A phenylalanine on a short strand near the target's N-terminus sat in the middle of the binding site, with a hydrophobic helix to one side and tyrosines and glutamates to the other. The target was a NAC domain-containing protein from Maleae, possibly a single domain of it, and the binder was a 64-residue minibinder. All structures and binding changes were computed predictions, not laboratory measurements.

Target sequence: MVGPLVTLVPYAFCFQPTDQEIIRSFLYRMAVKRELLLPPYNEYVHEEDLFDFKEPWEIWEEYGGDDHFNQDLYFFCELERLSPTGLRIRRNIGEGIWSEKQPTKLVYNEDGHPNPMGRKKMFLYENRGSEEHGGWILDEYSLLVGADGRAQTASKDRYEFPSVICRLRKNDKSGGKKKRNN

Starting binder: LSSLDDSKGTQELAIRVAKEFLEMSKEIGPEEAMKKIEEHLRKNGLTIKPSFKEYLYELAKEAQ

In silico complex, binder last:
Amino acid sequence: MVGPLVTLVPYAFCFQPTDQEIIRSFLYRMAVKRELLLPPYNEYVHEEDLFDFKEPWEIWEEYGGDDHFNQDLYFFCELERLSPTGLRIRRNIGEGIWSEKQPTKLVYNEDGHPNPMGRKKMFLYENRGSEEHGGWILDEYSLLVGADGRAQTASKDRYEFPSVICRLRKNDKSGGKKKRNN
Amino acid sequence: LSSLDDSKGTQELAIRVAKEFLEMSKEIGPEEAMKKIEEHLRKNGLTIKPSFKEYLYELAKEAQ
């Protein structure tokens, strides 16, 4: 049973969780229940600081983004506030920034339950001096927890838990943002 | 299918998927076996790549 199978292991599986699975199966369990991520899933959700000196393409290469059939990479991260008393989050990356480009989306259970289970933010890499400007997208998943779920939903910048899961991906449309149209 | 939940890594998971697929294929056929395995893996965001699917179907043919 183990003959040529070993040569196919790198190509056996893709990790493509839904927004709900990211929140329910990974983020909640890791951040709230404080569970270790068990094999084989610990091979798909990495730990890396996406808000530090490494550029998006350096992280992408380090974690083998170009080696995967589906190009998305997933990270369990800890957010850092800009100041001890403020709500703003430090979102610098390399020489650029993660810039929020869409309204925060609420993530609901598949069964139509009226209370959201978490939220999703979408950021674009901005570095106007770089060819990589607008070339990278970060999806940030965070929990909505507390005694009053509506209060959490109303404050898009409030984080009761600093732990998030981030999805790093290439922006397929980045070529259209420059004057390099065909 | 619960045997897939005890895998200690991606390589062991691939081996167990192959074993389960061959065993189930004998009982319910390869198409239904594949469907059930994919449903099980999907619960936590995993899918089987096309090249691995082709490999599994070829294994089932050779086991005939």

Initially, binder T10, L13, A14, V17, L41 and I48 surrounded that phenylalanine, target F13, while a short binder strand paired with the target's backbone. Each candidate was made from, and compared with, the working design, the best so far. Replacements always refer to the binder.

The first candidate, K19E, reversed the charge of a first-helix lysine with no steady target contact. Predicted binding was unchanged. The glutamate found no partner either, which probably explained the indifference.

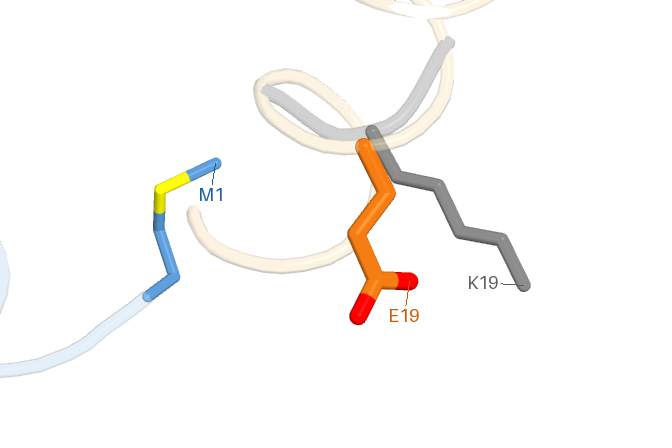
K19E near target M1, with the old side chain gray, the new one orange and target residues blue. Each close-up shows one of several predicted models, with close polar atoms joined by dashes; a bond that most other predictions lack is treated as absent in the text.

Q11R, A14V and A18R came together in the first helix, where Q11 had touched target V9, A14 had rested on target F13 and A18 had grazed target L5. The candidate ranked lower. V14 added target L5 and V9, and R18 leaned on L5, but binder I15 and F52 lost that leucine. Crowding was plausible, though no single replacement could be blamed.

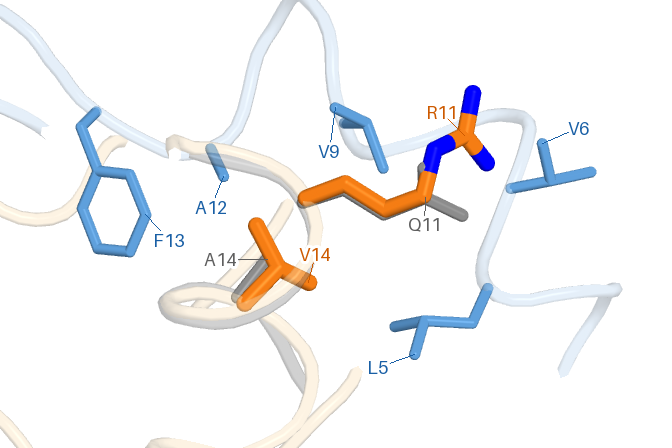
A14V and Q11R with target L5, V6, V9, A12 and F13.

Y55F removed the hydroxyl from a third-helix tyrosine lying against target L5 and L8. The ranking held level. The ring kept both leucines and added target P4, so the hydroxyl seemed dispensable on this hydrophobic patch.

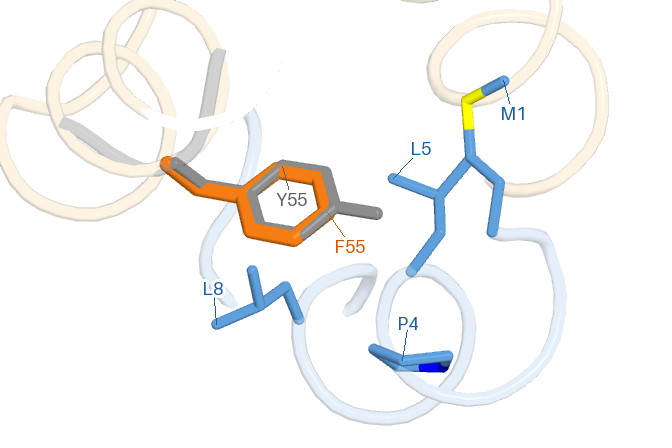
Y55F with target M1, P4, L5 and L8.

A14S, K43R and F52W altered the alanine on target F13, a second-helix lysine skimming target E21 and S25, and a third-helix ring touching target L5, L8 and A12. Predicted binding was greatly reduced. W52 traded target L5 for F13, and binder I15 also lost L5. Either the larger ring or the polar serine may have suited this nonpolar area poorly.

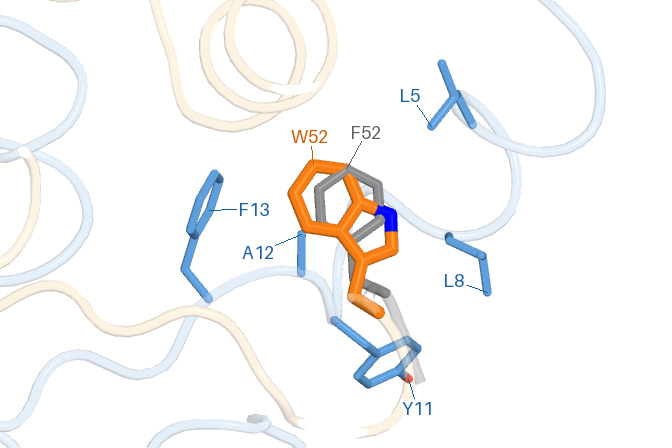
F52W with target L5, L8, Y11, A12 and F13.

A14F, alone, enlarged the alanine resting on target F13. It was predicted to bind worse. The new ring left F13 for target L5, L8, V9 and A12, while binder I15 and F52 lost their leucine contacts. It apparently displaced useful neighbors.

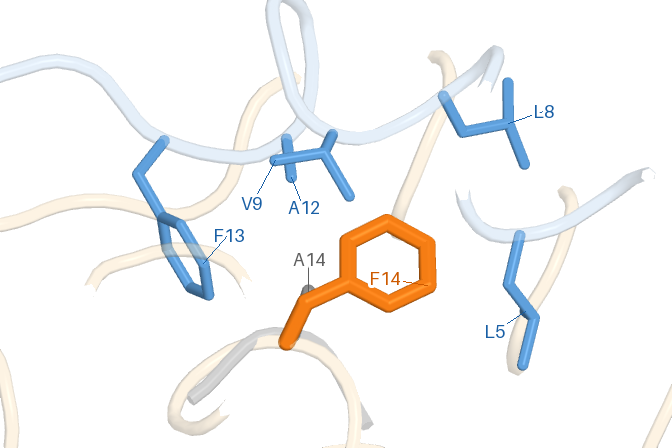
A14F with target L5, L8, V9, A12 and F13.

K49T shortened a loop lysine just past the binder's strand, which had stretched along target Y11 through C14 and reached F69. Predicted binding improved, and this became the working design. Threonine kept the backbone pairing with target A12 and added hydrogen bonds to the backbone of target Y11 and A12. A short, polar side chain probably secured this edge better than a flexible one.

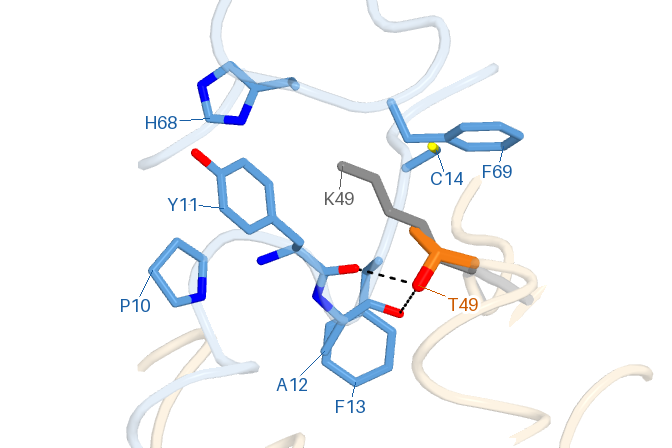
K49T with target P10 through C14, H68 and F69.

G9R added a side chain to the loop before the first helix, where glycine had only brushed target P39, P40 and E43. The candidate ranked far lower. Arginine lay against target P39 and E43 without a salt bridge, and binder T10 lost its packing against target E43 and Y44. The turn may have needed glycine's small size or flexibility.

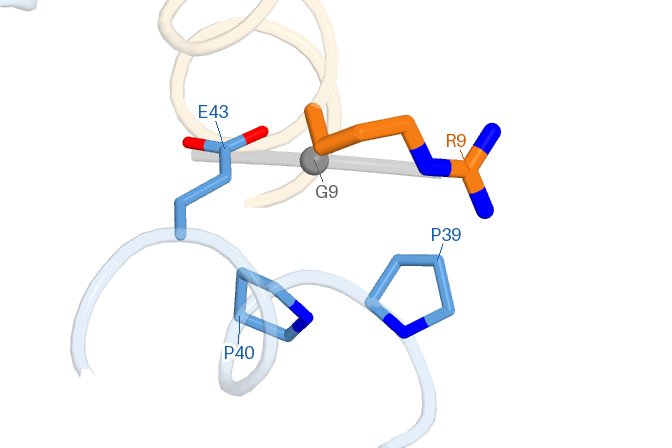
G9R with target P39, P40 and E43.

A14P put proline in place of the helical alanine against target F13. It was predicted to bind much worse. Proline touched target V9, A12 and F13, but binder T10 lost its hydrogen bonds to target E43. Lacking an amide hydrogen, proline probably distorted the helix.

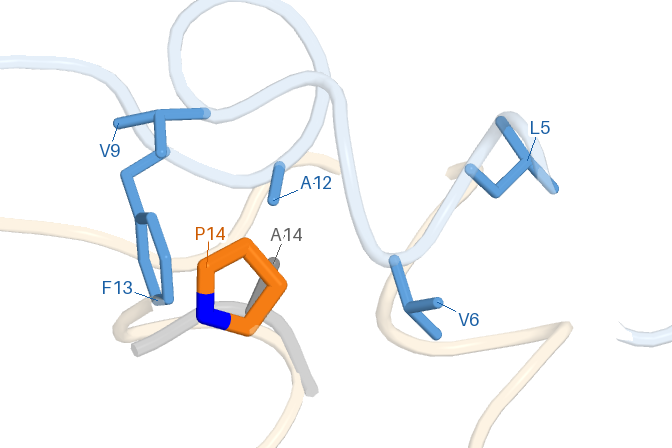
A14P with target L5, V6, V9, A12 and F13.

L41D, G45N and L59M changed a second-helix leucine on target F13, a loop glycine backbone-bonded to target Q16, and a leucine just reaching target M1. Predicted binding was reduced. N45 gained target F15, F26 and a hydrogen bond to E21, but D41 scarcely reached F13 and M59 had no steady contact. Exchanging hydrophobic cover for a charge beside the ring was the likeliest cost.

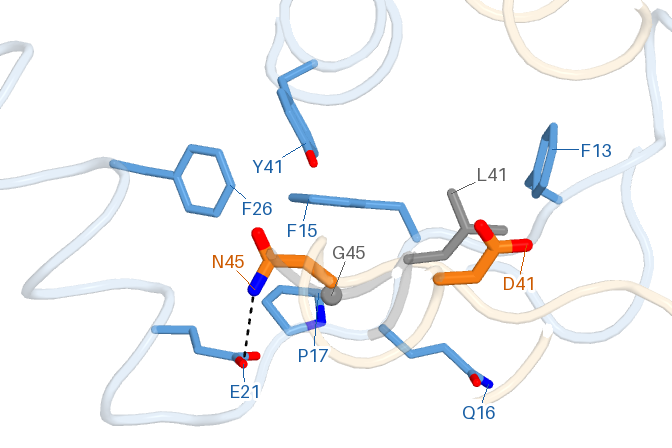
G45N and L41D with target F13, F15, Q16, P17, E21, F26 and Y41.

L13Y made a first-helix leucine on target F13 aromatic. This ranked lower. Tyrosine kept F13 and added target P40, but binder T10 lost packing against target E43 and Y44, and binder T47 lost its hydrogen bond to target Q16. The extra bulk may have shifted the binder.

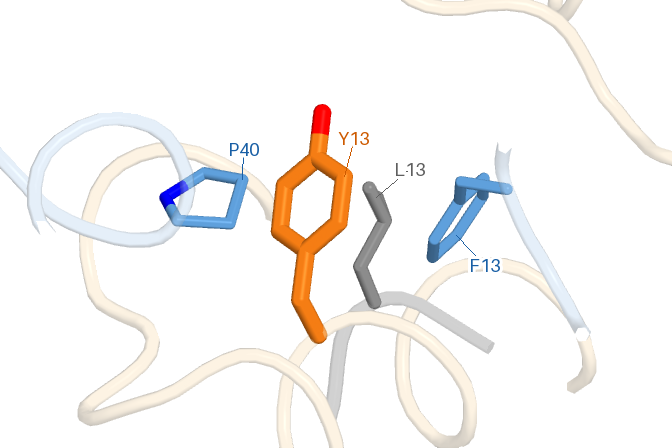
L13Y with target F13 and P40.

T10D, L41I and N44R were combined. T10 had hydrogen-bonded to target E43, L41 had covered target F13, and N44 had touched target Y41. Predicted binding fell sharply. I41 and R44 kept those partners, whereas D10 bonded to target Y44 and sat near the like-charged E43 without bonding to it. That lost link may have mattered, but the replacements were not separated.

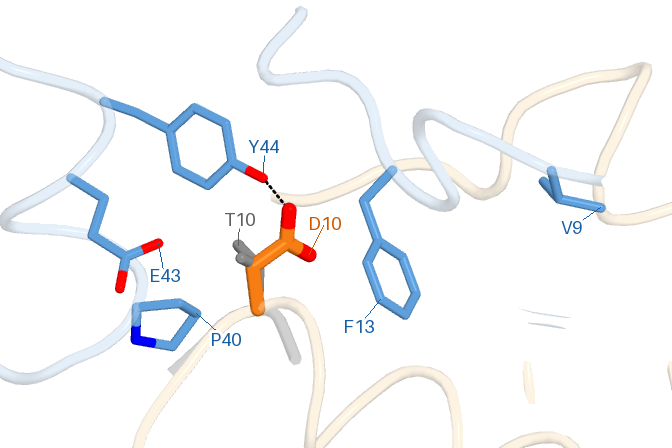
T10D with target V9, F13, P40, E43 and Y44.

T10E, E23R and G45S changed the threonine bonded to target E43, a helical glutamate without steady contact, and the glycine paired with target Q16. The candidate was predicted to bind better and became the working design. Despite the nearby like charge, E10 kept a backbone hydrogen bond to target E43 and bonded to target Y44 and the F13 backbone. S45 touched target F15, P17 and F26 and hydrogen-bonded to E21, while R23 stayed free. Glutamate's reach and serine's compact hydroxyl could both have contributed.

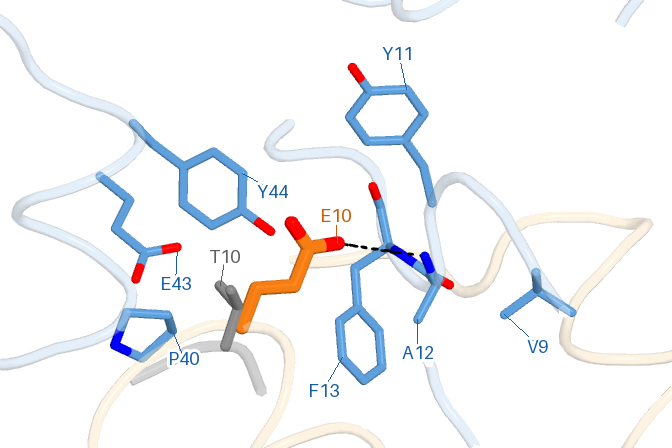
T10E with target V9, Y11, A12, F13, P40, E43 and Y44.

N44G, S51E and Y55Q replaced an asparagine backbone-bonded to target Y41, a serine grazing target V9, and the tyrosine on target L5, L8 and V9. Predicted binding was essentially unchanged. G44 kept the bond, which needed no side chain, and E51 stayed peripheral. Q55 lost target L5 but bonded to the backbone of target T7 and V9, perhaps an even trade.

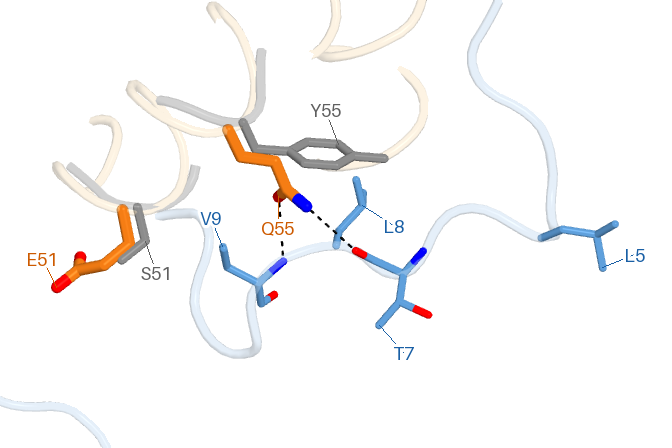
Y55Q and S51E with target L5, T7, L8 and V9.

D6Y placed a ring in the N-terminal loop, where aspartate had no steady contact. It ranked about the same. Tyrosine lay along target V9 through A12 and bonded to the V9 backbone, while binder E10 lost its backbone bond to target E43. Gain and loss may have cancelled.

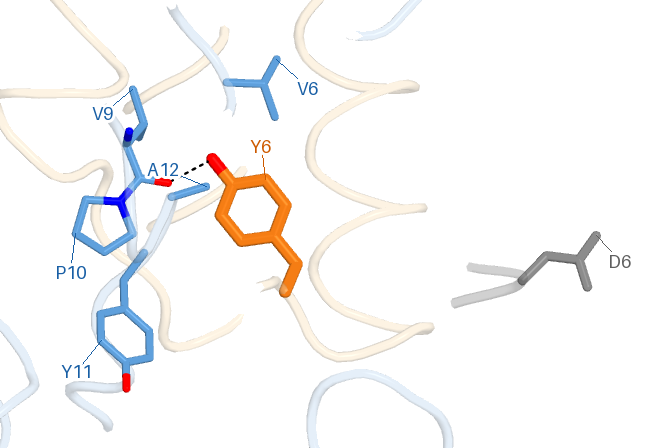
D6Y with target V6 and V9 through A12, the old binder overlaid on the new pose.

S7K, A18L and L41M altered a loop serine skimming target P39 and P40, an alanine grazing target L5, and the leucine on target F13. Predicted binding held steady. K7 and L18 remained marginal, and M41 still covered F13, suggesting that methionine could fill leucine's hydrophobic role.

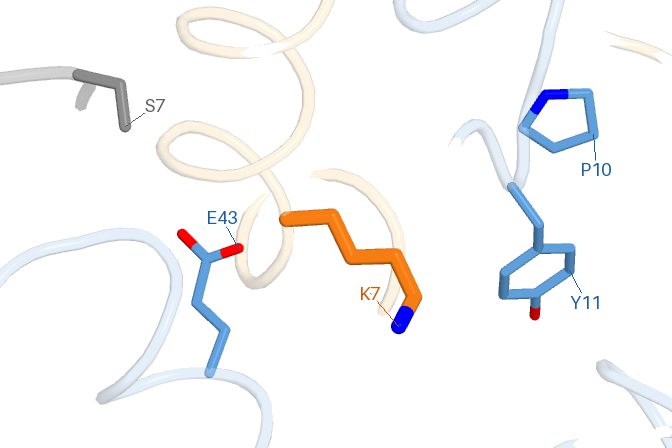
S7K with target P10, Y11 and E43, the old binder overlaid on the new pose.

D5N, E10D and I48M changed a free loop aspartate, the glutamate bonded to target F13, E43 and Y44, and a strand isoleucine by then only brushing target A12 and F13. The ranking was similar. D10 lost target F13 but kept its bonds to E43 and Y44, M48 settled against F13, and N5 stayed free. Aspartate at position 10 was thus tolerated here, so it was not harmful in every setting.

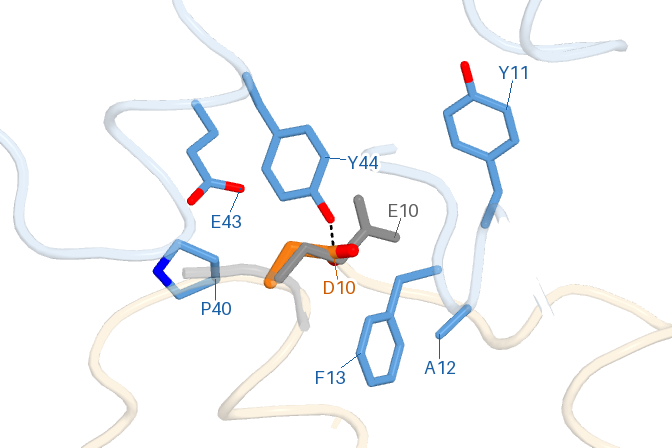
E10D with target Y11, A12, F13, P40, E43 and Y44.

The best design carried K49T, T10E, E23R and G45S. It was predicted to bind far better than the start, with a confidently modelled interface.

Final binder: LSSLDDSKGEQELAIRVAKEFLRMSKEIGPEEAMKKIEEHLRKNSLTITPSFKEYLYELAKEAQ

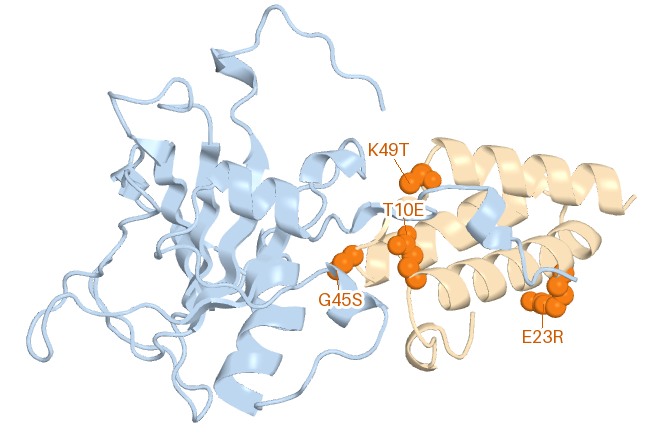
The final complex, with the target pale blue, the binder pale orange and changed side chains as orange spheres.

The predictions favored a snug nonpolar collar around target F13: leucine at binder position 13, alanine at 14, valine at 17, and leucine or methionine at 41, with F52 nearby. Backbone pairing through binder positions 45, 47 and 49 ran alongside it, and binder R42 formed a salt bridge with target E21. Threonine at 49 was the only individually demonstrated predicted gain. Glutamate at 10 and serine at 45, which hydrogen-bonded to target Y44 and E21 respectively, were favored as part of a group. Position 55 accepted aromatic or polar side chains. The predictions argued against bulk at binder positions 9, 13 and 14, proline at 14 and, less certainly, a charge at 41, since added contacts did not help when established ones were pushed aside.